# Designing a nanobody against a YdhG-like protein

The target is a YdhG-like domain-containing protein from Bacteroidota. Its binding site spans two neighbouring helical stretches and the adjoining loops, a surface that mixes charged side chains with hydrophobic ones.

Target sequence: MNNQVTEYIENAPIEQKEMMKIIRELIHQNVPNLIEEFKWNRPVFKTTKDFAYFQVNKNYLTLGFSMDIDKIIDPKNKLEGTGKTMRHIKLKHTTEIDRTELKTWFLAITNN

Starting nanobody: EVQLVESGGGLVQAGESLRLSCAASGSLLRKYPMGWYRQPPGKQREGVAAILPDGSIQYAESVKGRFAISKANAKNTVYLQMNSLRPEDTAVYYCKVVVRRRGYWGQGTQVTVSS

A model of the two together, with the target as the first chain:
């Protein structure tokens, strides 16, 4: 656990804090050899390469991904972004966290 | 390699139903997320429905209550039952599976809904 990542999470508004705690735990449970970094004023998660980040916003949490969209199934059209390798979703409440969906995405983008 | 073959598309009138099928090569469907996307004329491809590895099902908001996704693991086939079709459901429908960090698409099947 990275202390700067923990501090970032603990200083967030209550809803974003709880969402980040849930997702952080989910990443640790499903991604072996995970490294947490703090850079660009935000938590970043990596293995050999960066694959995810948090960004706290006024009324929502951004969960960002470094991903090839082709490796993901997103039937609710949640993924936003126009770049080649970066996508994100916006989460307002803990009830919006689909653990199976996120587990599936983390496994797809980090599993070799 | 995984191959996906869609079938069941066609021309129907608004309010009618169609059932799409997607047959996959191999026995991998039960392990991997599978779903349907569609590409309306002149628009980007969009998600429609999926079955996740734990059996949970997701739908795009625009099709909830009208479409039903299911699968037959013994036949290695996923289905999309499309009821109460509307002209805006007109699109090429694609099956997709994600296997070991790679997405596979079928060739697509045309669904045209006339008013």
């Amino acid at each position: 656990m990275n202390n700067q990542v923990t501090e970032y999470i603990e200083n967030a508004p209550i809803e974003q804090k709880e969402m980040m705690k849930i997702i952080r735990e989910l990443i640790h449970q499903n991604v072996p050899n995970l490294i947490e970094e703090f850079k660009w004023n935000r938590p970043v998660f990596k293995t050999t390469k960066d694959f995810a980040y948090f960004q706290v916003n006024k009324n929502y949490l951004t969960l960002g991904f470094s991903m090839d969209i082709d490796k993901i199934i997103d039937p609710k059209n949640k993924l936003e972004g126009t770049g080649k390798t970066m996508r994100h979703i916006k989460l307002k409440h803990t009830t919006e966290i689909d653990r199976t969906e996120l587990k599936t995405w983390f496994l797809a983008i980090t599993n070799n | 390699e995984v191959q996906l073959v869609e079938s069941g598309g066609g021309l129907v009138q608004a309010g009618e139903s169609l059932r799409l099928s997607c047959a996959a090569s191999g026995s991998l469907l039960r392990k991997y997320p599978m779903g349907w996307y569609r590409q309306p004329p002149g628009k980007q491809r969009e998600g429609v429905a999926a079955i996740l590895p734990d059996g949970s099902i997701q739908y795009a908001e625009s099709v909830k209550g009208r479409f039903a996704i299911s699968k037959a693991n013994a036949k290695n086939t996923v289905y999309l039952q499309m009821n109460s079709l509307r002209p805006e459901d007109t699109a090429v429908y694609y099956c997709k599976v994600v296997v070991r960090r790679r997405g596979y698409w079928g060739q697509g099947t045309q669904v045209t809904v006339s008013s």

Residues are numbered sequentially along each chain, not by an antibody scheme. CDR1, CDR2 and CDR3 are the nanobody's variable loops. All the structures and binding effects here come from computation, not experiment. Each design makes one or more swaps in the best design so far and is compared with it.

## 1. Gly35Asp, Tyr59Leu and Gly103Asp

Three binder residues only graze the target: Gly35 at Ile73, Tyr59 at Pro75 and Lys76, and Gly103 at Asp70. What happens when both glycines become aspartate and the tyrosine becomes leucine?

Prediction: The design ranks far lower, with no reliable binding pose. New negative charges near a hydrophobic residue and an acidic one may be costly, but no single swap can be blamed.

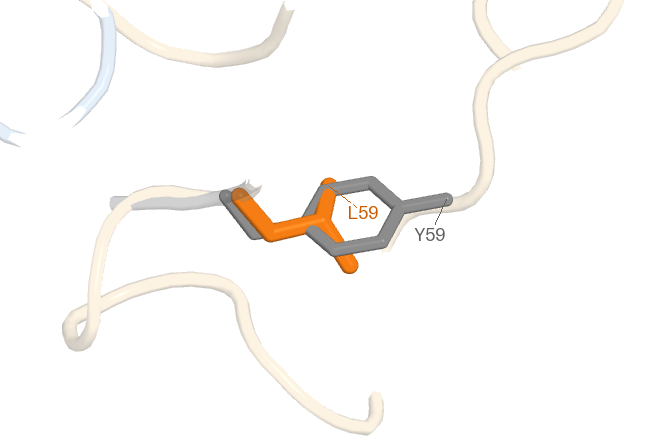
Tyr59Leu is overlaid on the earlier pose, old side chain gray and new one orange, with no target residue (blue in other close-ups) near enough to draw. These views use one predicted model apiece and draw its polar contacts as dashes; the discussion ignores those that don't recur across predictions.

## 2. Gln58Met

In CDR2, Gln58 rests against target Pro75 and Lys76 and hydrogen-bonds to target Asp98 and Glu101. How does methionine, similar in size but nonpolar, fare?

Prediction: Predicted binding is much weaker, and the nanobody's placement becomes uncertain. The starting interface probably depends on those hydrogen bonds, which methionine cannot supply.

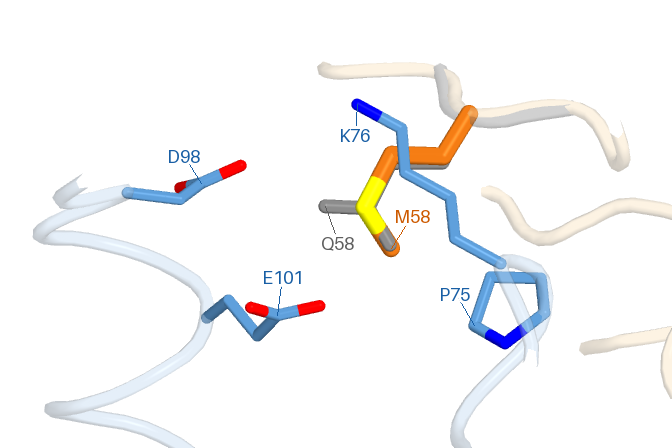
Gln58Met is overlaid on the earlier pose beside target Pro75, Lys76, Asp98 and Glu101.

## 3. Pro53Val and Gln58Met

Binder Pro53, also in CDR2, just brushes target Thr104. What if it becomes valine while the hydrogen-bonding Gln58 again becomes methionine?

Prediction: The pair is predicted to bind worse. No dependable pose emerges, though the drop is smaller than with Gln58Met alone, suggesting that valine offsets part of the loss.

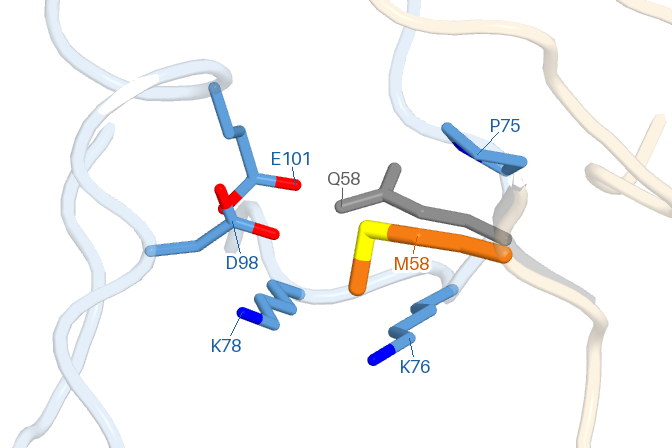
Gln58Met is overlaid on the earlier pose with target Pro75, Lys76, Lys78, Asp98 and Glu101.

## 4. Pro53Ala and Gln58Asn

Now alanine replaces the proline near target Thr104, and asparagine replaces the glutamine bonded to target Asp98 and Glu101. What does the shorter amide do in this pairing?

Prediction: By the model, the design is far less likely to bind, and its pose is unresolved. Asparagine may fall short of the two acids, although the alanine could also contribute.

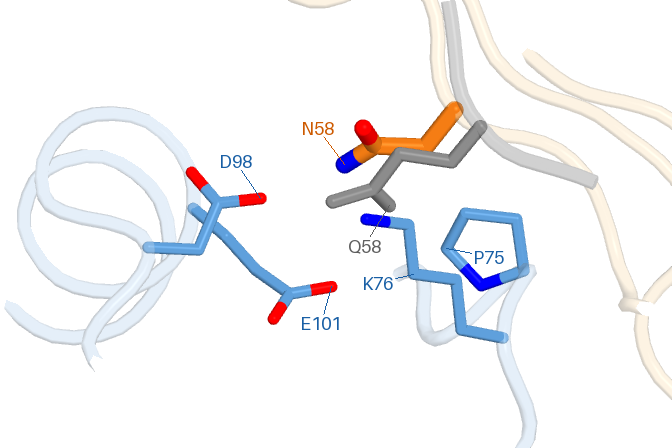
Gln58Asn appears with target Pro75, Lys76, Asp98 and Glu101.

## 5. Ala50Glu, Pro53Thr and Asp54Ser

Along CDR2, Ala50 sits against target Ile73 and Pro75, Pro53 skims target Thr104, and Asp54 contacts and hydrogen-bonds to target Thr100. What follows from swapping all three?

Prediction: The swaps are expected to reduce affinity sharply. There is no trustworthy pose to inspect, but a charged glutamate facing two hydrophobic residues is one plausible cause.

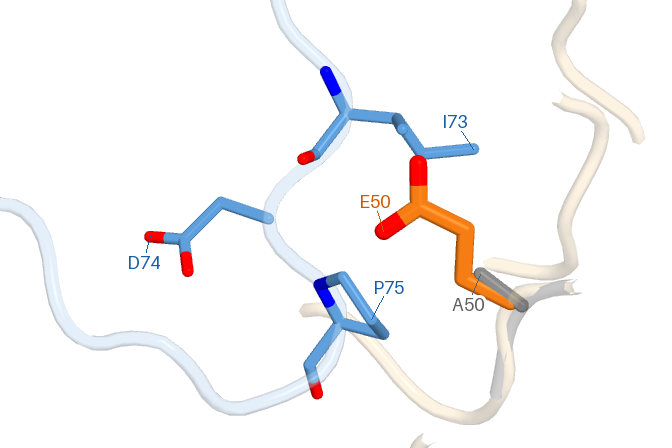
Ala50Glu is overlaid on the earlier pose beside target Ile73, Asp74 and Pro75.

## 6. Tyr59Trp

Binder Tyr59 makes only glancing contact with target Pro75 and Lys76. What does a larger aromatic ring do here?

Prediction: It ranks lower, and the complex cannot be placed with confidence. The tyrosine's sparse contacts do not explain the loss.

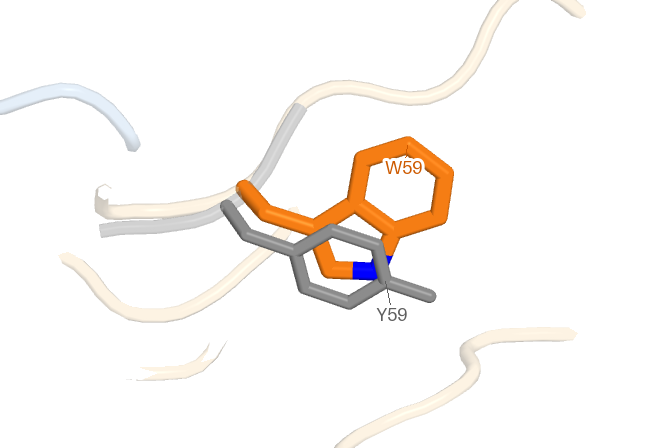
Tyr59Trp appears with no target residue close enough to draw.

## 7. Pro33Ala

In CDR1, Pro33 lies against target Ile73 and Thr104. How does trading its ring for a methyl group play out?

Prediction: Predicted binding is about the same, so the starting nanobody remains the best design so far. Ala33 hardly reaches either target residue, but binder Pro53 now settles against Thr104, which may compensate.

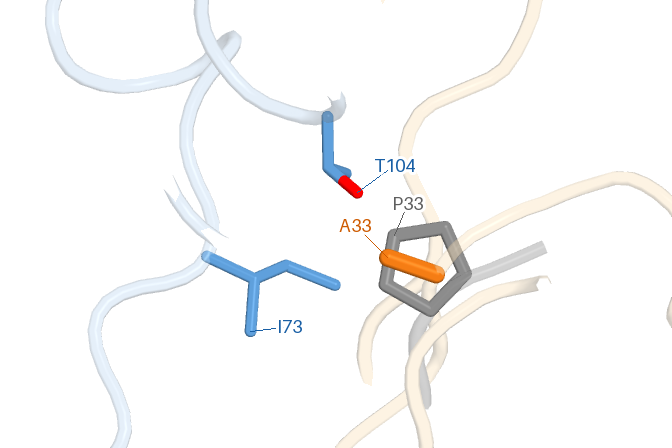
Pro33Ala appears with target Ile73 and Thr104.

## 8. Pro53Val and Ser56Tyr

Binder Pro53 and Ser56 lightly touch a target helix, at Thr104 and Thr100 respectively. What happens with a branched valine and an aromatic tyrosine in their places?

Prediction: The design is predicted to bind better and becomes the best design so far. Val53 packs against target Lys103 and Thr104, and its backbone hydrogen-bonds to Thr104. Tyr56 lies across target Asp98 and Thr100, hydrogen-bonding to the aspartate.

The neighbours adjust too. Binder Leu52 leaves target Thr100 for Ile73 and Thr104, while binder Asp54 trades its Thr100 contacts for a salt bridge with target Lys103. Replacing proline frees a backbone NH, and tyrosine reaches farther than serine, so both swaps may help CDR2 fit the helix.

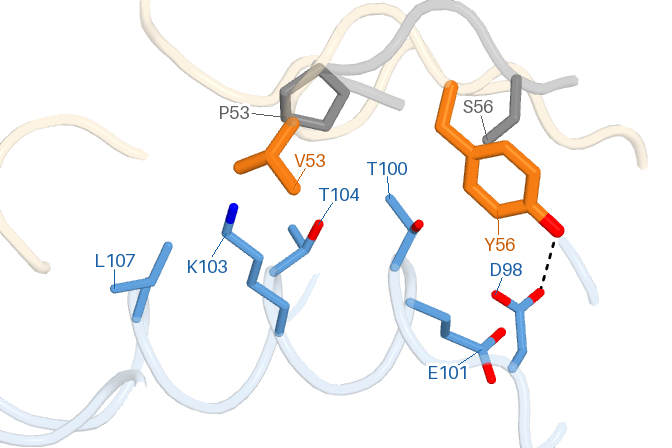
Pro53Val and Ser56Tyr appear with target Asp98, Thr100, Glu101, Lys103, Thr104 and Leu107.

## 9. Val98Ala

In CDR3 of the best design so far, Val98 presses on target Lys71 and Ile73. What comes of trimming it to alanine?

Prediction: Predicted binding is much stronger, and the swap is carried forward. Ala98 keeps both contacts, the backbone of binder Arg100 gains a hydrogen bond to target Lys71, and binder Arg101 no longer sits against that lysine. The smaller side chain probably lets the loop reseat and eases repulsion between positive charges.

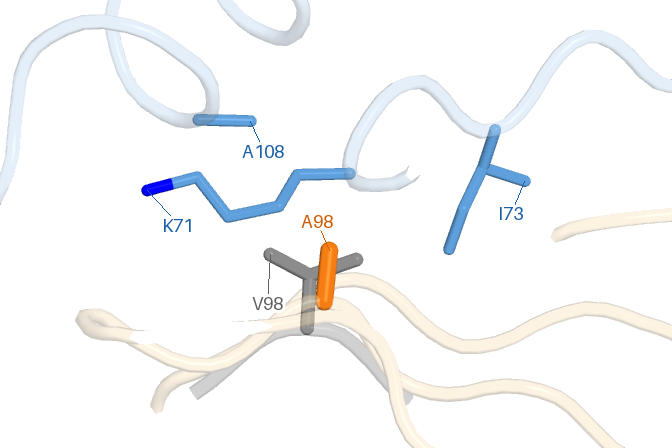
Val98Ala appears with target Lys71, Ile73 and Ala108.

## 10. Val53Glu

Binder Val53 contacts target Lys103 and Thr104, with a backbone hydrogen bond to the latter. How does a negative charge fare beside that lysine?

Prediction: The design ranks far lower. Glu53 only grazes target Thr100, Lys103, Thr104 and Leu107, with neither a salt bridge nor the backbone bond. Compact packing seems to matter more here than a nearby opposite charge.

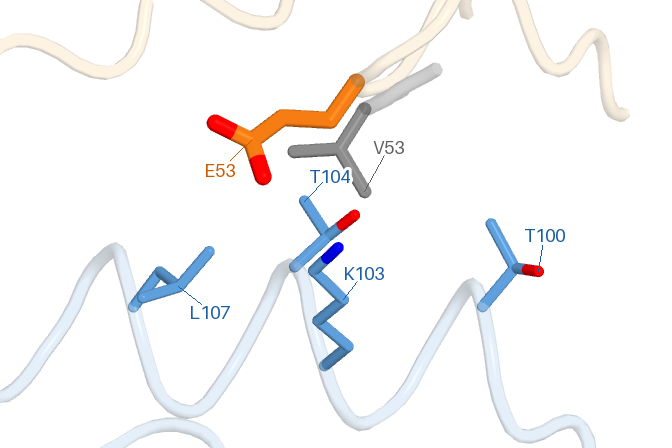
Val53Glu appears with target Thr100, Lys103, Thr104 and Leu107.

## 11. Ala98Val and Arg100Ser

Binder Ala98 touches target Lys71 and Ile73, and binder Arg100 bonds to Lys71 through its backbone. What if valine returns and the arginine shrinks to serine?

Prediction: This design is predicted to bind much worse. Val98 keeps the same partners, but Ser100 lacks the backbone bond and merely brushes target Ala108 and Asn111. Given design 9, valine's bulk is the likelier cause.

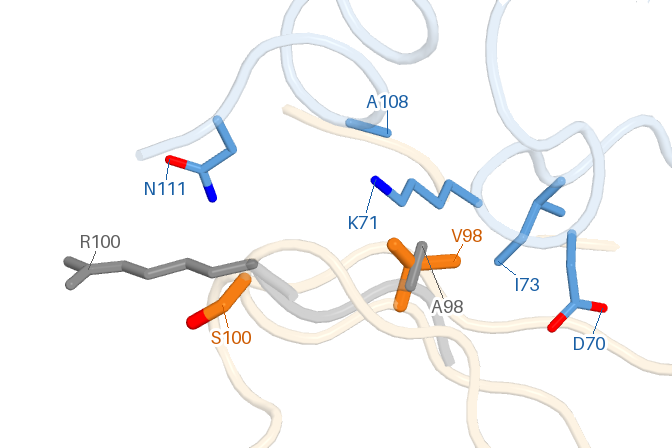
Ala98Val and Arg100Ser appear with target Asp70, Lys71, Ile73, Ala108 and Asn111.

## 12. Tyr56Ile and Ala98Ser

Binder Tyr56 covers target Thr100 and hydrogen-bonds to target Asp98, while binder Ala98 meets target Lys71 and Ile73. What happens when the first becomes less polar and the second more so?

Prediction: The model makes binding far less likely. Ile56 loses target Asp98 and rests on Thr100, as binder Leu52 now does. Ser98 hydrogen-bonds to the backbone of target Lys71 but gives up Ile73. Either loss could account for the drop.

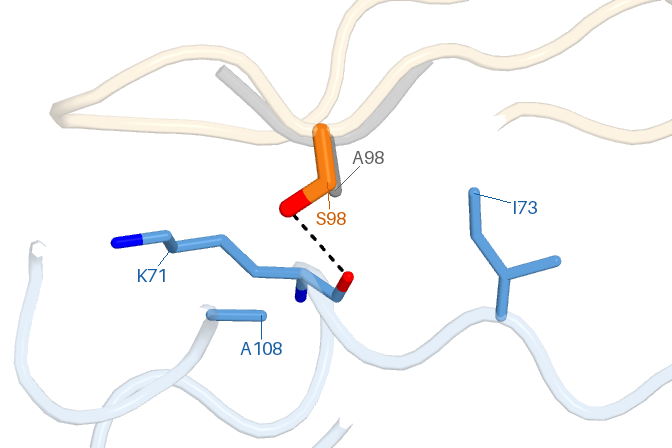
Ala98Ser appears with target Lys71, Ile73 and Ala108.

## 13. Ala50Met

The methyl group of binder Ala50 sits against target Pro75. What does a longer hydrophobic side chain do there?

Prediction: The swap is expected to reduce affinity greatly, and it leaves no convincing pose. Together with the glutamate in design 5, this suggests there is little room at position 50.

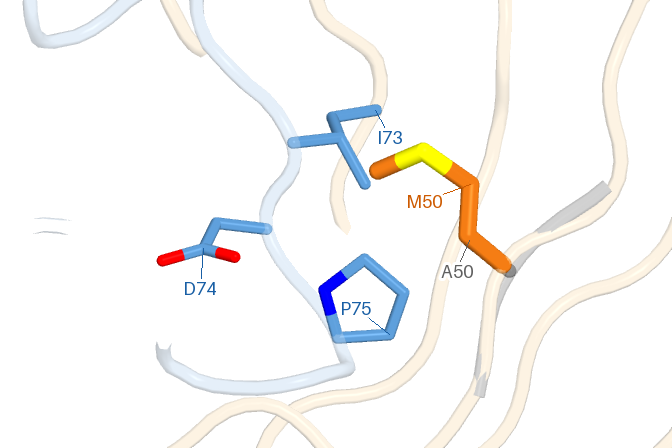
Ala50Met is overlaid on the earlier pose beside target Ile73, Asp74 and Pro75.

## 14. Pro33Ser

Binder Pro33 now leans on target Thr104. How does a small polar residue fare in its place?

Prediction: Predicted binding is far weaker. Ser33 scarcely meets target Ile73 and Thr104, and binder Val53 loses its packing with target Lys103 and its backbone bond to Thr104. Alanine is tolerated in design 7, so serine's polarity may be the trouble, or the reshaped CDR2 may rely more on proline's support.

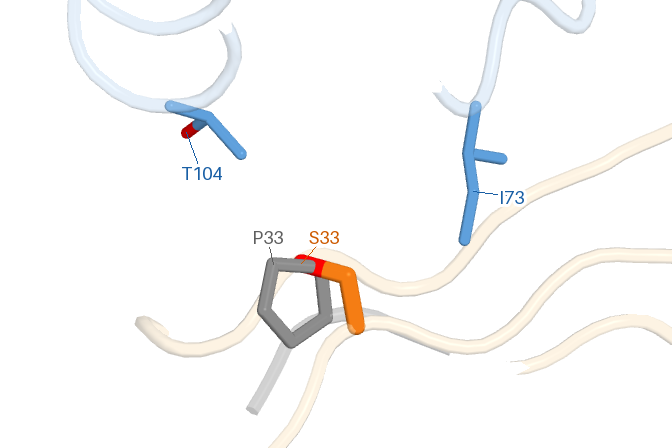
Pro33Ser appears with target Ile73 and Thr104.

## 15. Val99Asp

In CDR3, Val99 makes only faint contact with target Lys71. What does an acidic side chain do at this position?

Prediction: The design ranks higher and becomes the best design so far. Asp99 itself still only skims Lys71, but binder Arg100 now packs against target Asn111, and the backbone of binder Gly103 hydrogen-bonds to target Asp70. The benefit looks indirect, perhaps through the shape or charge balance of this arginine-rich loop.

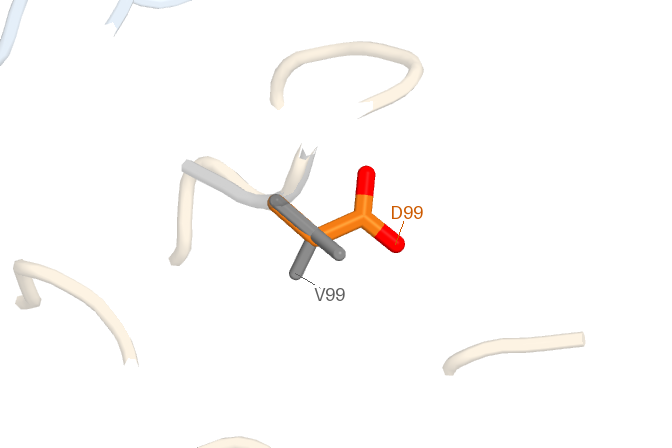
Val99Asp appears with no target residue close enough to draw.

## 16. Arg100Ser

Binder Arg100 lies against target Asn111 and hydrogen-bonds to that residue's backbone, while its own backbone bonds to target Lys71. What happens when serine comes in alone?

Prediction: The ranking is essentially unchanged, and arginine stays. Ser100 loses the Asn111 contacts but keeps the bond to Lys71, suggesting that the backbone matters more here than the side chain.

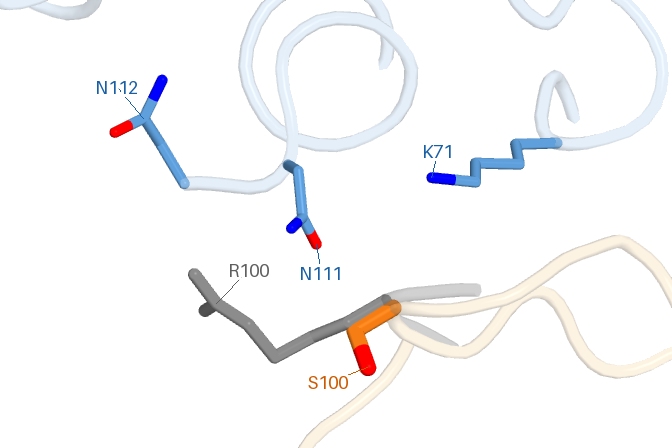
Arg100Ser appears with target Lys71, Asn111 and Asn112.

## 17. Leu52Gly, Tyr59Phe and Ala98Ser

Binder Leu52 rests on target Glu101 and Thr104, Tyr59 brushes target Pro75 and Lys76, and Ala98 meets target Lys71 and Ile73. What results from removing the first side chain, taking a hydroxyl from the second and adding one to the third?

Prediction: The combination is predicted to bind worse. Gly52 has no lasting contact, binder Val53 loses its hold on target Thr104, and the salt bridge from binder Asp54 to target Lys103 disappears. Phe59 stays peripheral, while Ser98 again trades Ile73 for a bond to the Lys71 backbone. Leucine may brace CDR2, though its effect is not isolated.

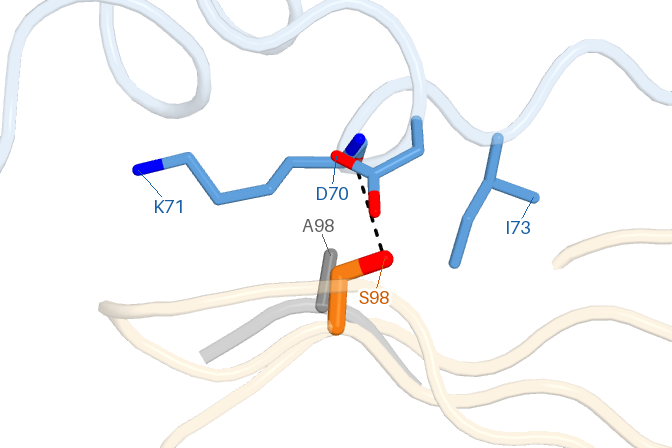
Ala98Ser appears with target Asp70, Lys71 and Ile73.

## 18. Pro33Ala, Gln58Met and Ala98Val

Binder Pro33 contacts target Thr104, Gln58 spans target Pro75, Lys76, Asp98 and Glu101, and Ala98 touches target Lys71 and Ile73. How does one swap in each CDR turn out?

Prediction: It ranks much lower, with no well-defined pose. Design 9 makes valine a suspect, but the other swaps may share the cost.

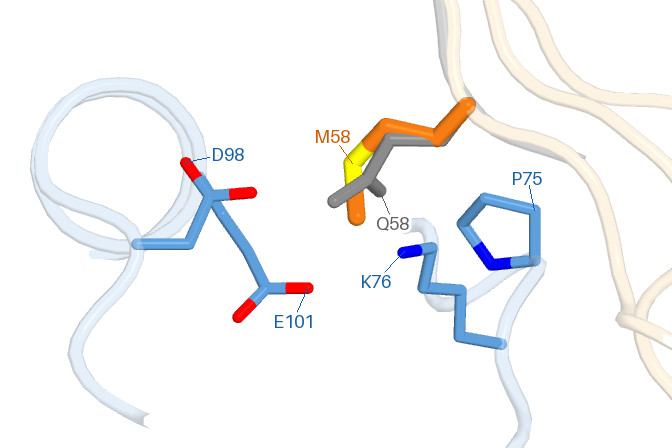
Gln58Met is overlaid on the earlier pose near target Pro75, Lys76, Asp98 and Glu101.

## 19. Met34Val, Gly55Asp and Gln58Met

In CDR1, Met34 grazes target Ile73. In CDR2, Gly55 has no consistent target contact, while Gln58 packs against target Pro75, Lys76 and Glu101 and hydrogen-bonds to Asp98 and Glu101. What do these swaps do together?

Prediction: They are expected to enhance affinity, and all three are kept. Val34 still only grazes the target, and Asp55 makes no steady contact. Met58 retains the packing without the hydrogen bonds. Target Lys76 gains a hydrogen bond with the backbone of binder Tyr59 and a salt bridge with framework Glu61.

These links may outweigh the lost bonds. Since the earlier designs containing Met58 all rank lower, its effect probably depends on the surrounding sequence, and no one swap earns the credit.

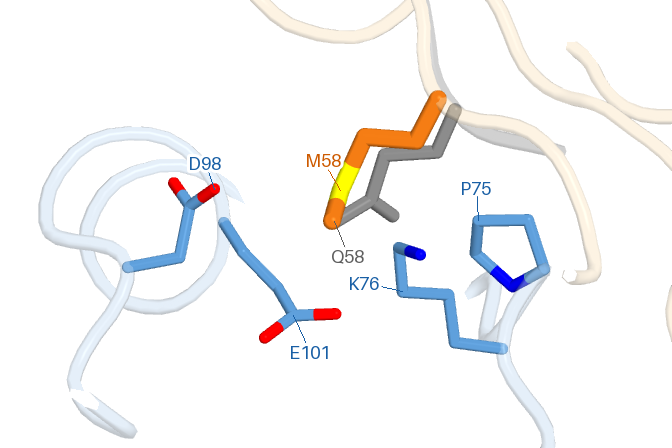
Gln58Met appears with target Pro75, Lys76, Asp98 and Glu101.

## What does this target want from a binder?

Design 19 is the best overall and ranks far higher than the start. It carries Met34Val, Pro53Val, Gly55Asp, Ser56Tyr, Gln58Met, Val98Ala and Val99Asp.

Final nanobody: EVQLVESGGGLVQAGESLRLSCAASGSLLRKYPVGWYRQPPGKQREGVAAILVDDYIMYAESVKGRFAISKANAKNTVYLQMNSLRPEDTAVYYCKVADRRRGYWGQGTQVTVSS

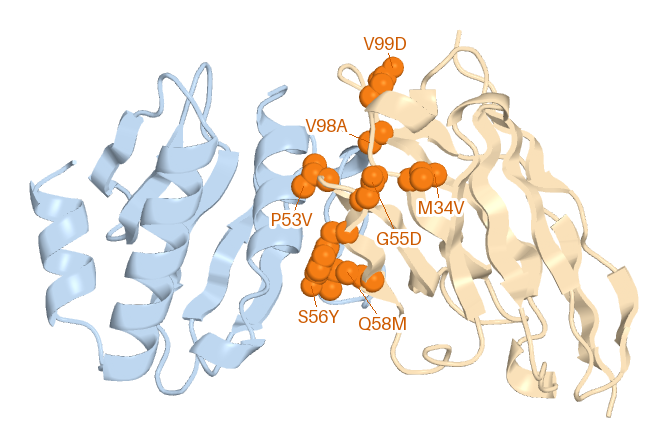
The whole final complex shows the target in pale blue and the binder in pale orange, with side chains that differ from the start as orange spheres.

Around the target helix bearing Lys103 and Thr104, the predictions favor a closely fitted CDR2: hydrophobic Leu52 and Val53 for packing, acidic Asp54 for the salt bridge, and Tyr56 with the reach and hydroxyl to meet target Asp98. Binder Pro33 appears to support this arrangement.

Along target Asp70 to Ile73, they favor a small nonpolar residue at binder position 98 and aspartate over valine at 99. Binder Lys96 hydrogen-bonds to the target's backbone there, while binder positions 100 and 103 contribute through their own backbones.

On the target loop from Asp74 to Asn77, they favor a small Ala50 in the binder, with framework Tyr37, Gly47 and Glu61 supplying polar contacts. Binder position 58 suits a fairly long side chain: glutamine, or methionine in the final combination.

The predictions argue against bulk at binder positions 50 and 98, glutamate at 53, serine at 33 and tryptophan at 59.